Student: The target is a WD40 repeat domain-containing protein from Protofrankia: MFVFSVAFSPDGHVLASGSYDGTIRLWDVTNRSDPHPVGDHLWVSSTTVRSVAFSPDGRTLASGSFDGTVRLWNVTDLSSPYPRNDSLTVHGDWVMSVAFSADGRTLATGSNDKTVRLWELRQPASAGS

The starting antibody Fv is: VH: QVQLVQSGAEVKKPGASVKVSCKASGYTFERLDLHWVRQAPGQGLEWIGKIMIVFDDTHFNQKFEDRATLTVDRSTSTVYMELSSLRSEDTAVYYCAKLGYGALDYWGQGTTVTVSS VL: DIQMTQSPSSLSASVGDRVTITCRTSGNIYDMLAWYQQKPGKAPKLLIYNANNLADAVPSRFSGSGSGTDYTLTISSLQPEDFATYYCQHIDFDSSTFGGGTKVEIK

Folding the sequences together gives this model.
């Protein structure tokens, strides 16, 4: 399937990809000559994932999709990622881009609905990484 | 102002085909997937398939893969669903519905297809 | 494909009752679940998307909850216009499944 977006985790050890088929894949790229998948595909949308981004602390992954949804994932444990309960809602058209602020407290999302939205985020619970 | 307007009721004999249209307005037709769902009398909802219009990409419930076809006329913002080799159990109301927010947020009014000898 | 088990298939309730309807899935669907209301002779109407988000113009007495494989639609105080059939749905990239439906009837 076509891959539309890639992002490195802040420490450079994980690569996320967003795909045409509505999935995100995570890769361990600690050894750049021997990348390998981490866990199963994340099924994050009923349609194309256009953009992915890691938070600056690497604990959250954001995705923007062609159904207008933005989703956040707790990826502190890469073997068991799960959706966050943030009330990020939707754009009226394709979400083209997602990006975190430098302090990780804000998510910016841009869409073909001609808007840019800024969302204040709750910090994830402190857990061992 | 999102509207999905479907073609009128059809009566068909077993073995025939039916082609139901769904004309969309009030949104960017090509960018949002259009789904087809049916409901036999007294029964629940059954997903038939979808078309990702900008990509000309179709996906079907396995039950219908060999009999269902989705086509698009972009100039009229219309999707056509054709179901061939009709049987009496294909008697149902057929709906088109658009994808939005990971769900089917707007639905057509439905098209009754009756298959009887 | 994900299988969906919706329960109960029917229930009887009075105006003002709290009603809960459940949908269980055969695998984790990561909150990608919708709820619909359908009245006789009408197309379904979206109530809830992404498990817990209220669709536009839907009364606040409707709410969705759940995660993983277990999801619930709640009507906090049933009104006369809420007597209808309710469906859950999961949409994947190349497939979709509806629950079997729950008919909510006047007691």
């Amino acid at each position: 399937m076509f891959v539309f977006s890639v992002a490195f985790s802040p420490d450079g050890h994980v690569l996320a990809s967003g795909s045409y088929d509505g999935t995100i894949r995570l890769w361990d790229v600690t050894n750049r000559s021997d990348p390998h998948p981490v866990g199963d595909h994340l099924w994050v949308s009923s349609t194309t994932v256009r953009s992915v981004a890691f938070s600056p602390d690497g604990r959250t992954l954001a995705s923007g999709s062609f159904d207008g949804t933005v989703r956040l994932w707790n990826v502190t444990d890469l073997s068991s990622p799960y959706p966050r309960n943030d009330s990020l809602t939707v754009h009226g058209d394709w979400v083209m881009s997602v990006a975190f602020s430098a302090d990780g407290r804000t998510l910016a999302t841009g869409s073909n609905d001609k808007t840019v939205r800024l969302w204040e985020l709750r910090q994830p619970a402190s857990a061992g990484s | 102002q999102v509207q999905l307007v479907q073609s009128g009721a059809e009566v068909k004999k077993p073995g025939a085909s039916v082609k139901v249209s769904c004309k969309a307005s009030g949104y960017t037709f090509e960018r949002l997937d259009l789904h087809w769902v049916r409901q036999a009398p007294g029964q629940g909802l059954e997903w038939i398939g979808k078309i990702m219009i900008v990509f000309d990409d179709t996906h079907f419930n396995q039950k219908f893969e060999d009999r269902a076809t989705l086509t698009v006329d972009r100039s009229t913002s219309t999707v056509y669903m054709e179901l061939s080799s009709l049987r009496s159990e294909d008697t149902a109301v057929y709906y088109c519905a658009k994808l939005g927010y990971g769900a089917l947020d707007y639905w057509g009014q439905g098209t009754t297809v009756t298959v009887s000898s | 494909d994900i299988q969906m088990t919706q329960s109960p298939s029917s229930l009887s309730a009075s105006v003002g009752d709290r009603v809960t309807i459940t949908c269980r899935t055969s695998g984790n669907i990561y909150d990608m679940l919708a709820w619909y209301q359908q009245k006789p002779g009408k197309a379904p109407k979206l109530l809830i998307y992404n498990a817990n988000n209220l669709a536009d113009a839907v009364p606040s007495r409707f709410s969705g909850s759940g995660s993983g494989t277990d999801y619930t639609l709640t009507i906090s105080s049933l009104q006369p216009e809420d007597f209808a059939t309710y469906y859950c749905q999961h949409i994947d990239f190349d497939s979709s499944t509806f629950g079997g439906g729950t008919k909510v009837e006047i007691k």

Where do they meet?

Tutor: Mostly on target loops, around Y20, W43 to T47, F66, D67, D93 and W94, with strand residues such as R71 and W73 alongside. Numbering is sequential along each chain; antibody residues carry VH or VL, and the others are the target's. Every structure and binding outcome here is computed rather than measured.

Student: Which way does binding move with VH L99->Y / VL N50->E?

Tutor: Sharply downward, in the prediction. VH L99 originally rests against target T47 and D67, while VL N50 grazes T69. The candidate cannot be placed reliably. Tyrosine may crowd the site, but either substitution could be responsible. The starting design remains the baseline.

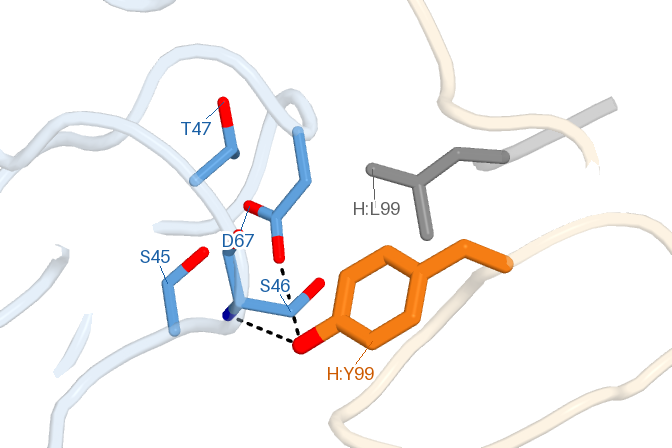
VH L99->Y is shown near target S45, S46, T47 and D67, with the old side chain gray, the new one orange and target residues blue. Only one of the repeated predictions is pictured each time, with dashes for its possible hydrogen bonds; only those that persist from model to model count as bonds in the text.

Student: What does VH G102->Q do to affinity?

Tutor: It lowers predicted affinity. The backbone hydrogen bond to target D67 survives, and VH R31 gains contact with N112, but VL M32 loses W43. Making room for a side chain may disturb neighbouring packing.

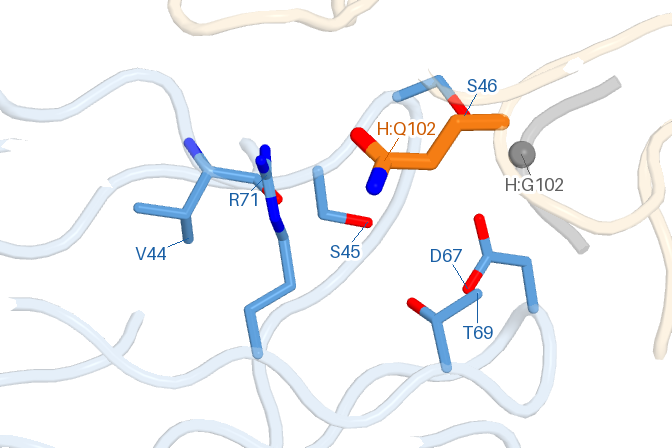
VH G102->Q is shown with target S45, S46 and D67.

Student: How would you characterise VL Y30->E?

Tutor: Very unfavourable: modelled binding suffers greatly. The tyrosine lies against target W73 and P83, and its backbone hydrogen-bonds to R71. With glutamate, no dependable arrangement emerges. A negative charge probably suits those nonpolar rings poorly.

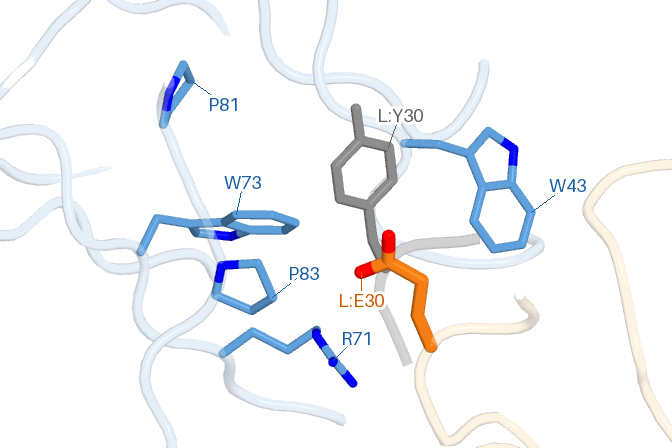
VL Y30->E is shown with target R71, W73 and P83.

Student: Is VH D57->L predicted to improve on the baseline?

Tutor: No, it is a large step backward. Aspartate hydrogen-bonds to target Y20, which leucine's side chain cannot do. Losing that polar partner may be why the complex has no trustworthy model.

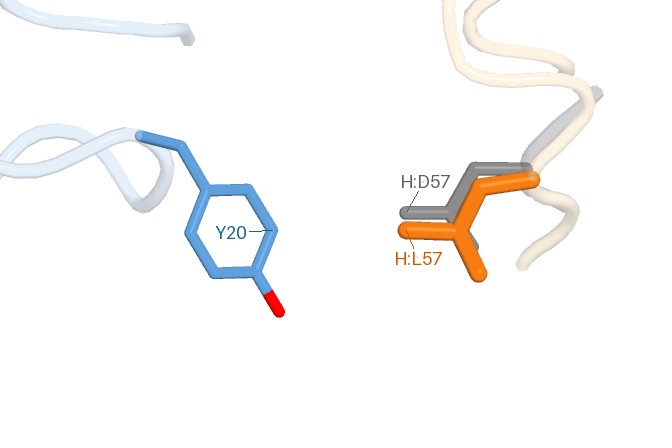
VH D57->L is shown beside target Y20.

Student: Is weaker binding predicted for VH L99->Y / VH Y101->L?

Tutor: Yes, much weaker binding is predicted, and the placement is uncertain. In the baseline, VH L99 contacts target T47 and D67, while VH Y101 touches V90 and bonds backbone to backbone with D67. Both candidates with tyrosine at VH 99 fare badly, casting suspicion on its bulk, but neither isolates it.

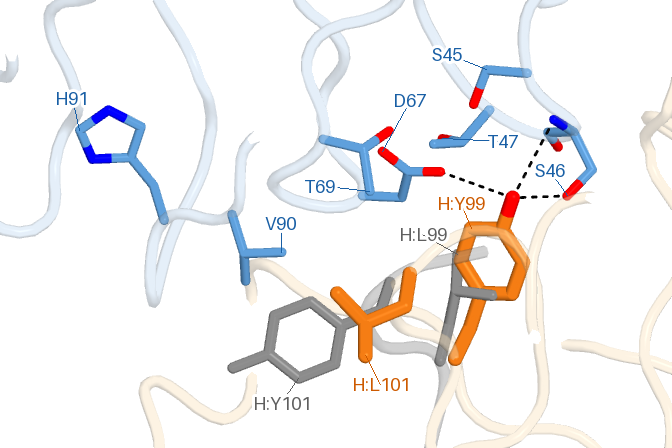
VH L99->Y / VH Y101->L is shown with target T47, D67 and V90.

Student: In which direction does VH D57->Q take binding?

Tutor: Downward: predicted binding deteriorates. Glutamine only brushes target Y20, without the hydrogen bond, and VH M52 also loses its packing there. Together with the leucine result, this suggests that aspartate's short reach or charge matters beyond polarity alone.

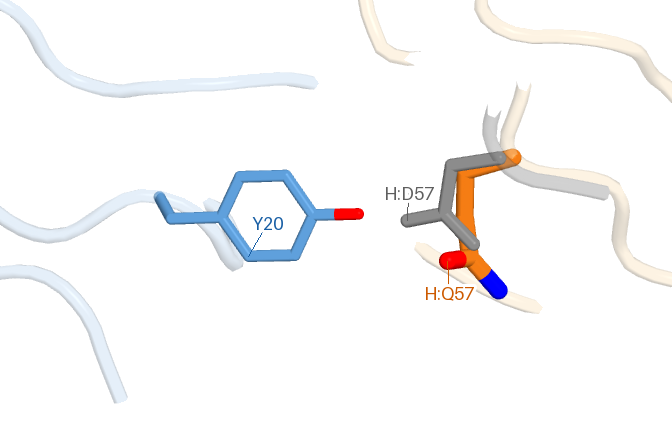
VH D57->Q is shown beside target Y20.

Student: Tell me what VL D92->S does to affinity.

Tutor: It raises predicted affinity, and this becomes the baseline. Aspartate skims target W43 and S46; serine skims S45 and S46, while VL M32 loses W43. These contacts do not explain the gain. Perhaps it helps to remove a charge that has no partner.

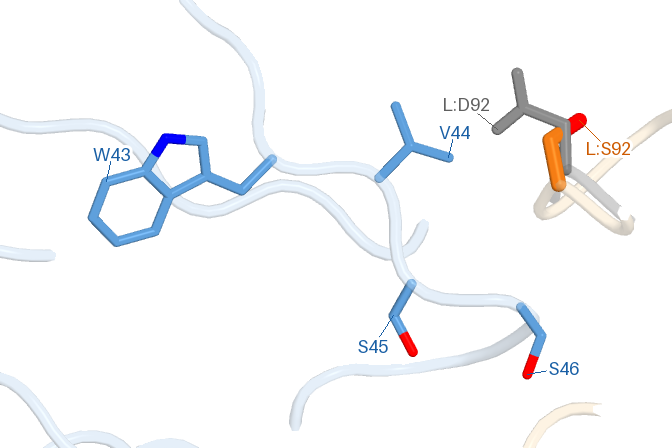
VL D92->S is shown with target W43, S45 and S46.

Student: What is the effect of VL Y30->Q?

Tutor: Neutral: computed binding is about the same, so the baseline keeps tyrosine. Glutamine preserves the backbone bond to target R71 and packing against W73, though the P83 contact goes, as does the bond from VH D33 to T47. The ring seems dispensable, which points to charge as the trouble with the similarly sized glutamate.

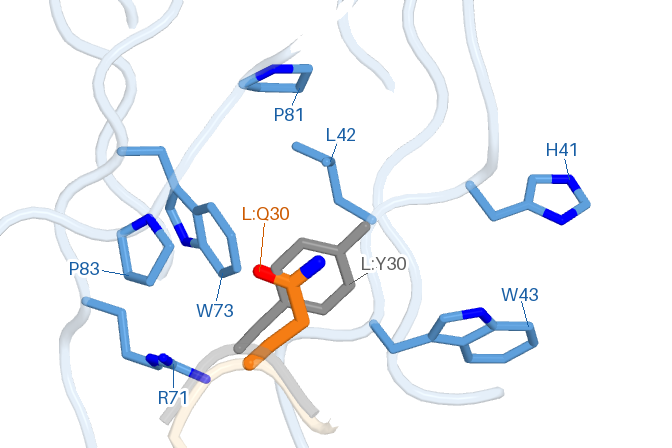
VL Y30->Q is shown with target R71, W73 and P83.

Student: Is VL N50->D / VL I91->T an improvement?

Tutor: No, a predicted step backward. VL 50 trades a faint touch on target T69 for a salt bridge with R71, and VL 91 still contacts S46, but VH R31 loses packing against D93. The bridge may not repay the cost of shedding water, or threonine may fill the space less well; the two cannot be separated here.

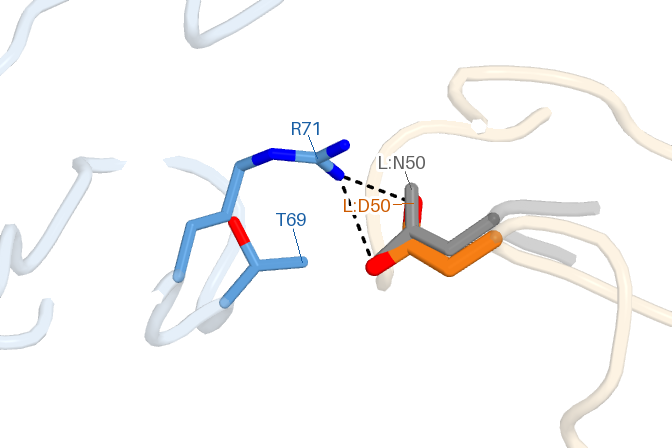
VL N50->D is shown with target T69 and R71.

Student: Is VL M32->H expected to bind less well than the baseline?

Tutor: Yes, weaker binding is predicted. Methionine lies against target V44 and S45. Histidine contacts V44 and R71, hydrogen-bonding to the V44 backbone and to R71, but gives up S45. A flexible nonpolar side chain may fit better than a polar ring.

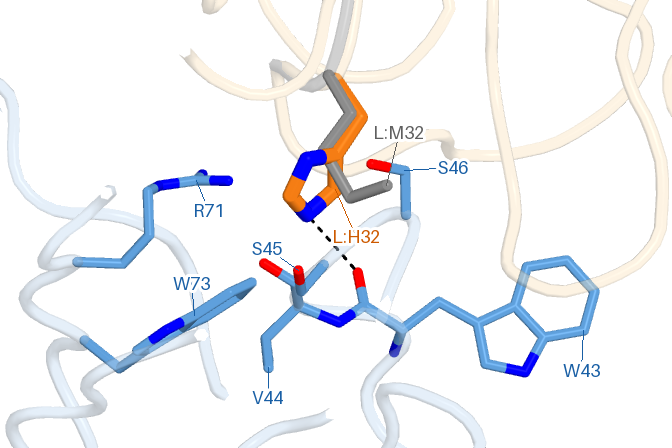
VL M32->H is shown with target V44, S45 and R71.

Student: Which way does binding go with VH R31->T / VL M32->L?

Tutor: Upward: predicted binding improves, and both substitutions join the baseline. Threonine replaces arginine's salt bridge to target D93 with a hydrogen bond and loses packing against D93 and N112, while keeping the backbone bond and packing with W94. Leucine retains V44 and S45 and adds R71. More compact side chains may settle more easily, but neither can take the credit alone.

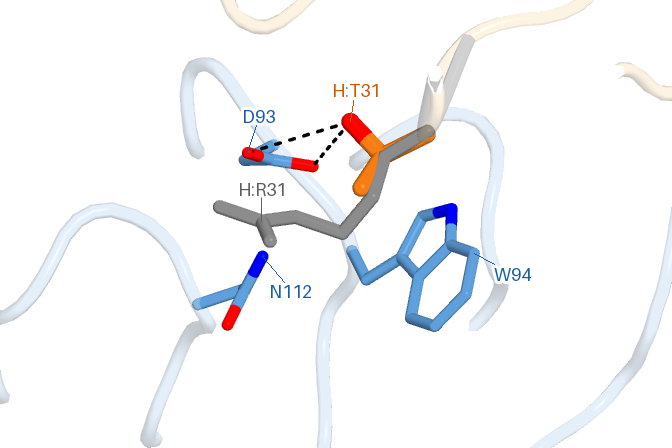
VH R31->T is shown with target D93, W94 and N112.

Student: What happens to affinity with VL S92->V?

Tutor: It rises in the prediction, and valine is carried forward. Serine here grazes target S46, and valine only grazes S45 and S46. The clearer changes lie elsewhere: VH Y27 now contacts and hydrogen-bonds to D93, VH L99 reaches S46, and VL L32 loses V44. Valine may act indirectly, adjusting how the antibody sits.

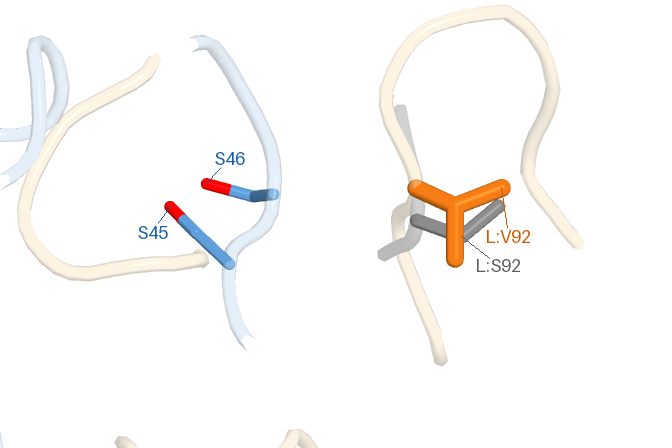
VL S92->V is shown with target S45 and S46.

Student: Characterise the effect of VH G102->N.

Tutor: Strongly unfavourable for modelled binding. Asparagine keeps the backbone bond to target D67, adds hydrogen bonds to S45, S46 and D67, and presses against S46. VL L32 regains V44, but VL F93 loses T47. Since glutamine also does worse here, this spot probably needs glycine's small size or backbone freedom more than extra bonds.

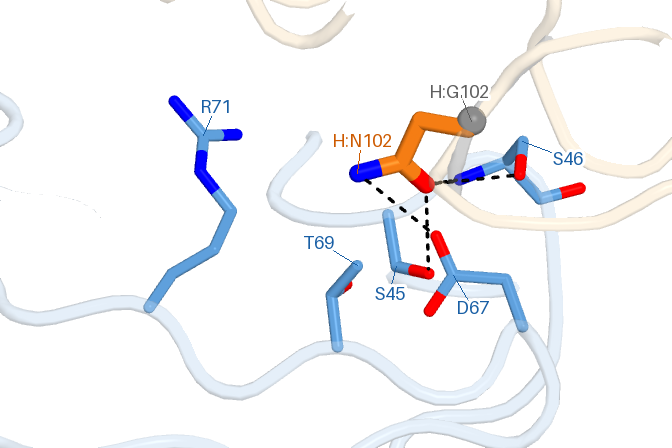
VH G102->N is shown with target S45, S46 and D67.

Student: Does VH F55->P / VH L99->K improve on the baseline?

Tutor: No, it is predicted to be far worse, with no reliable placement. In the baseline, VH F55 nestles among target Y20, F66 and W94, and VH L99 covers S46, T47 and D67. Proline removes the aromatic ring and constrains the loop, while lysine may bury a charge that D67 cannot offset. Either could be damaging.

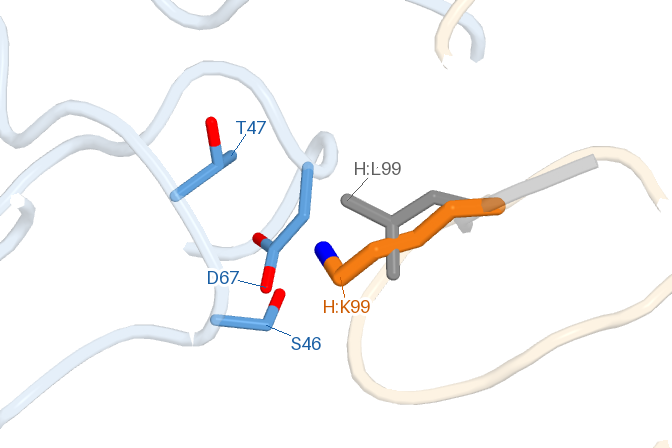
VH L99->K, laid onto the earlier design's pose, is shown with target S46, T47 and D67.

Student: Is weaker binding predicted with VL F93->I?

Tutor: No, comparable binding is expected, and phenylalanine stays. Isoleucine keeps the contacts with target Y20, D21 and T47 and the backbone bond with S46, although VL Y30 loses P83. Nonpolar bulk appears sufficient without aromaticity.

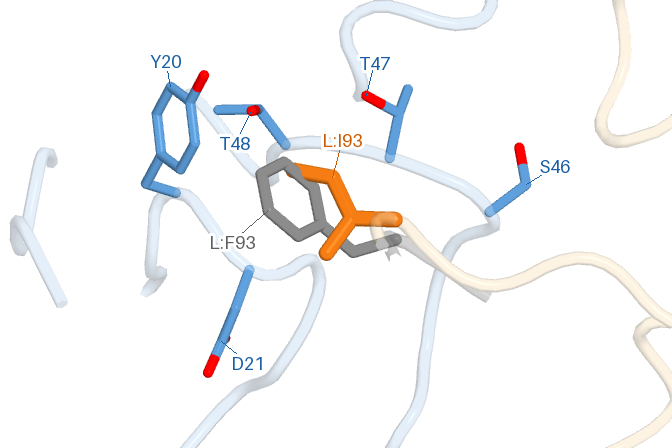
VL F93->I is shown with target Y20, D21, S46 and T47.

Student: Which design is best overall?

Tutor: The one carrying VH R31->T / VL M32->L / VL D92->V. It has a confidently modelled interface and is predicted to bind far better than the start: VH: QVQLVQSGAEVKKPGASVKVSCKASGYTFETLDLHWVRQAPGQGLEWIGKIMIVFDDTHFNQKFEDRATLTVDRSTSTVYMELSSLRSEDTAVYYCAKLGYGALDYWGQGTTVTVSS VL: DIQMTQSPSSLSASVGDRVTITCRTSGNIYDLLAWYQQKPGKAPKLLIYNANNLADAVPSRFSGSGSGTDYTLTISSLQPEDFATYYCQHIVFDSSTFGGGTKVEIK

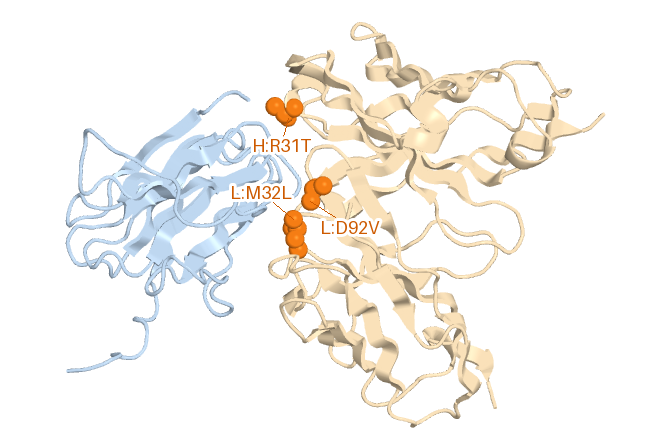
The whole final complex is shown with the target pale blue, the binder pale orange and side chains that differ from the start as orange spheres.

Student: So what does this target want from a binder?

Tutor: The predictions favour nonpolar cover for its aromatic residues: VH M52 on Y20, VH V54 on W94, and VH F55 on both and on F66. Aspartate at VH 57 supplies a hydrogen bond to Y20, while VH Y27 and VH T31 bond to D93. At target S46, T47 and D67, they favour leucine at VH 99, with backbone bonds to D67 from VH Y101 and VH G102.

In VL, they favour tyrosine or glutamine at 30, valine at 92, and phenylalanine or isoleucine at 93, alongside nonpolar VL L32 and VL I91. The preferences at VH 31, 55, 99 and 101, at VL 91 and for VL L32 are less certain, because they rest on paired substitutions.

They argue against acidic residues at VL 30 and 92, histidine at VL 32, and replacing VH D57 or VH G102. Around target V44 to S46 and R71, added polar contacts are no assurance of better predicted binding, and fit appears to matter more.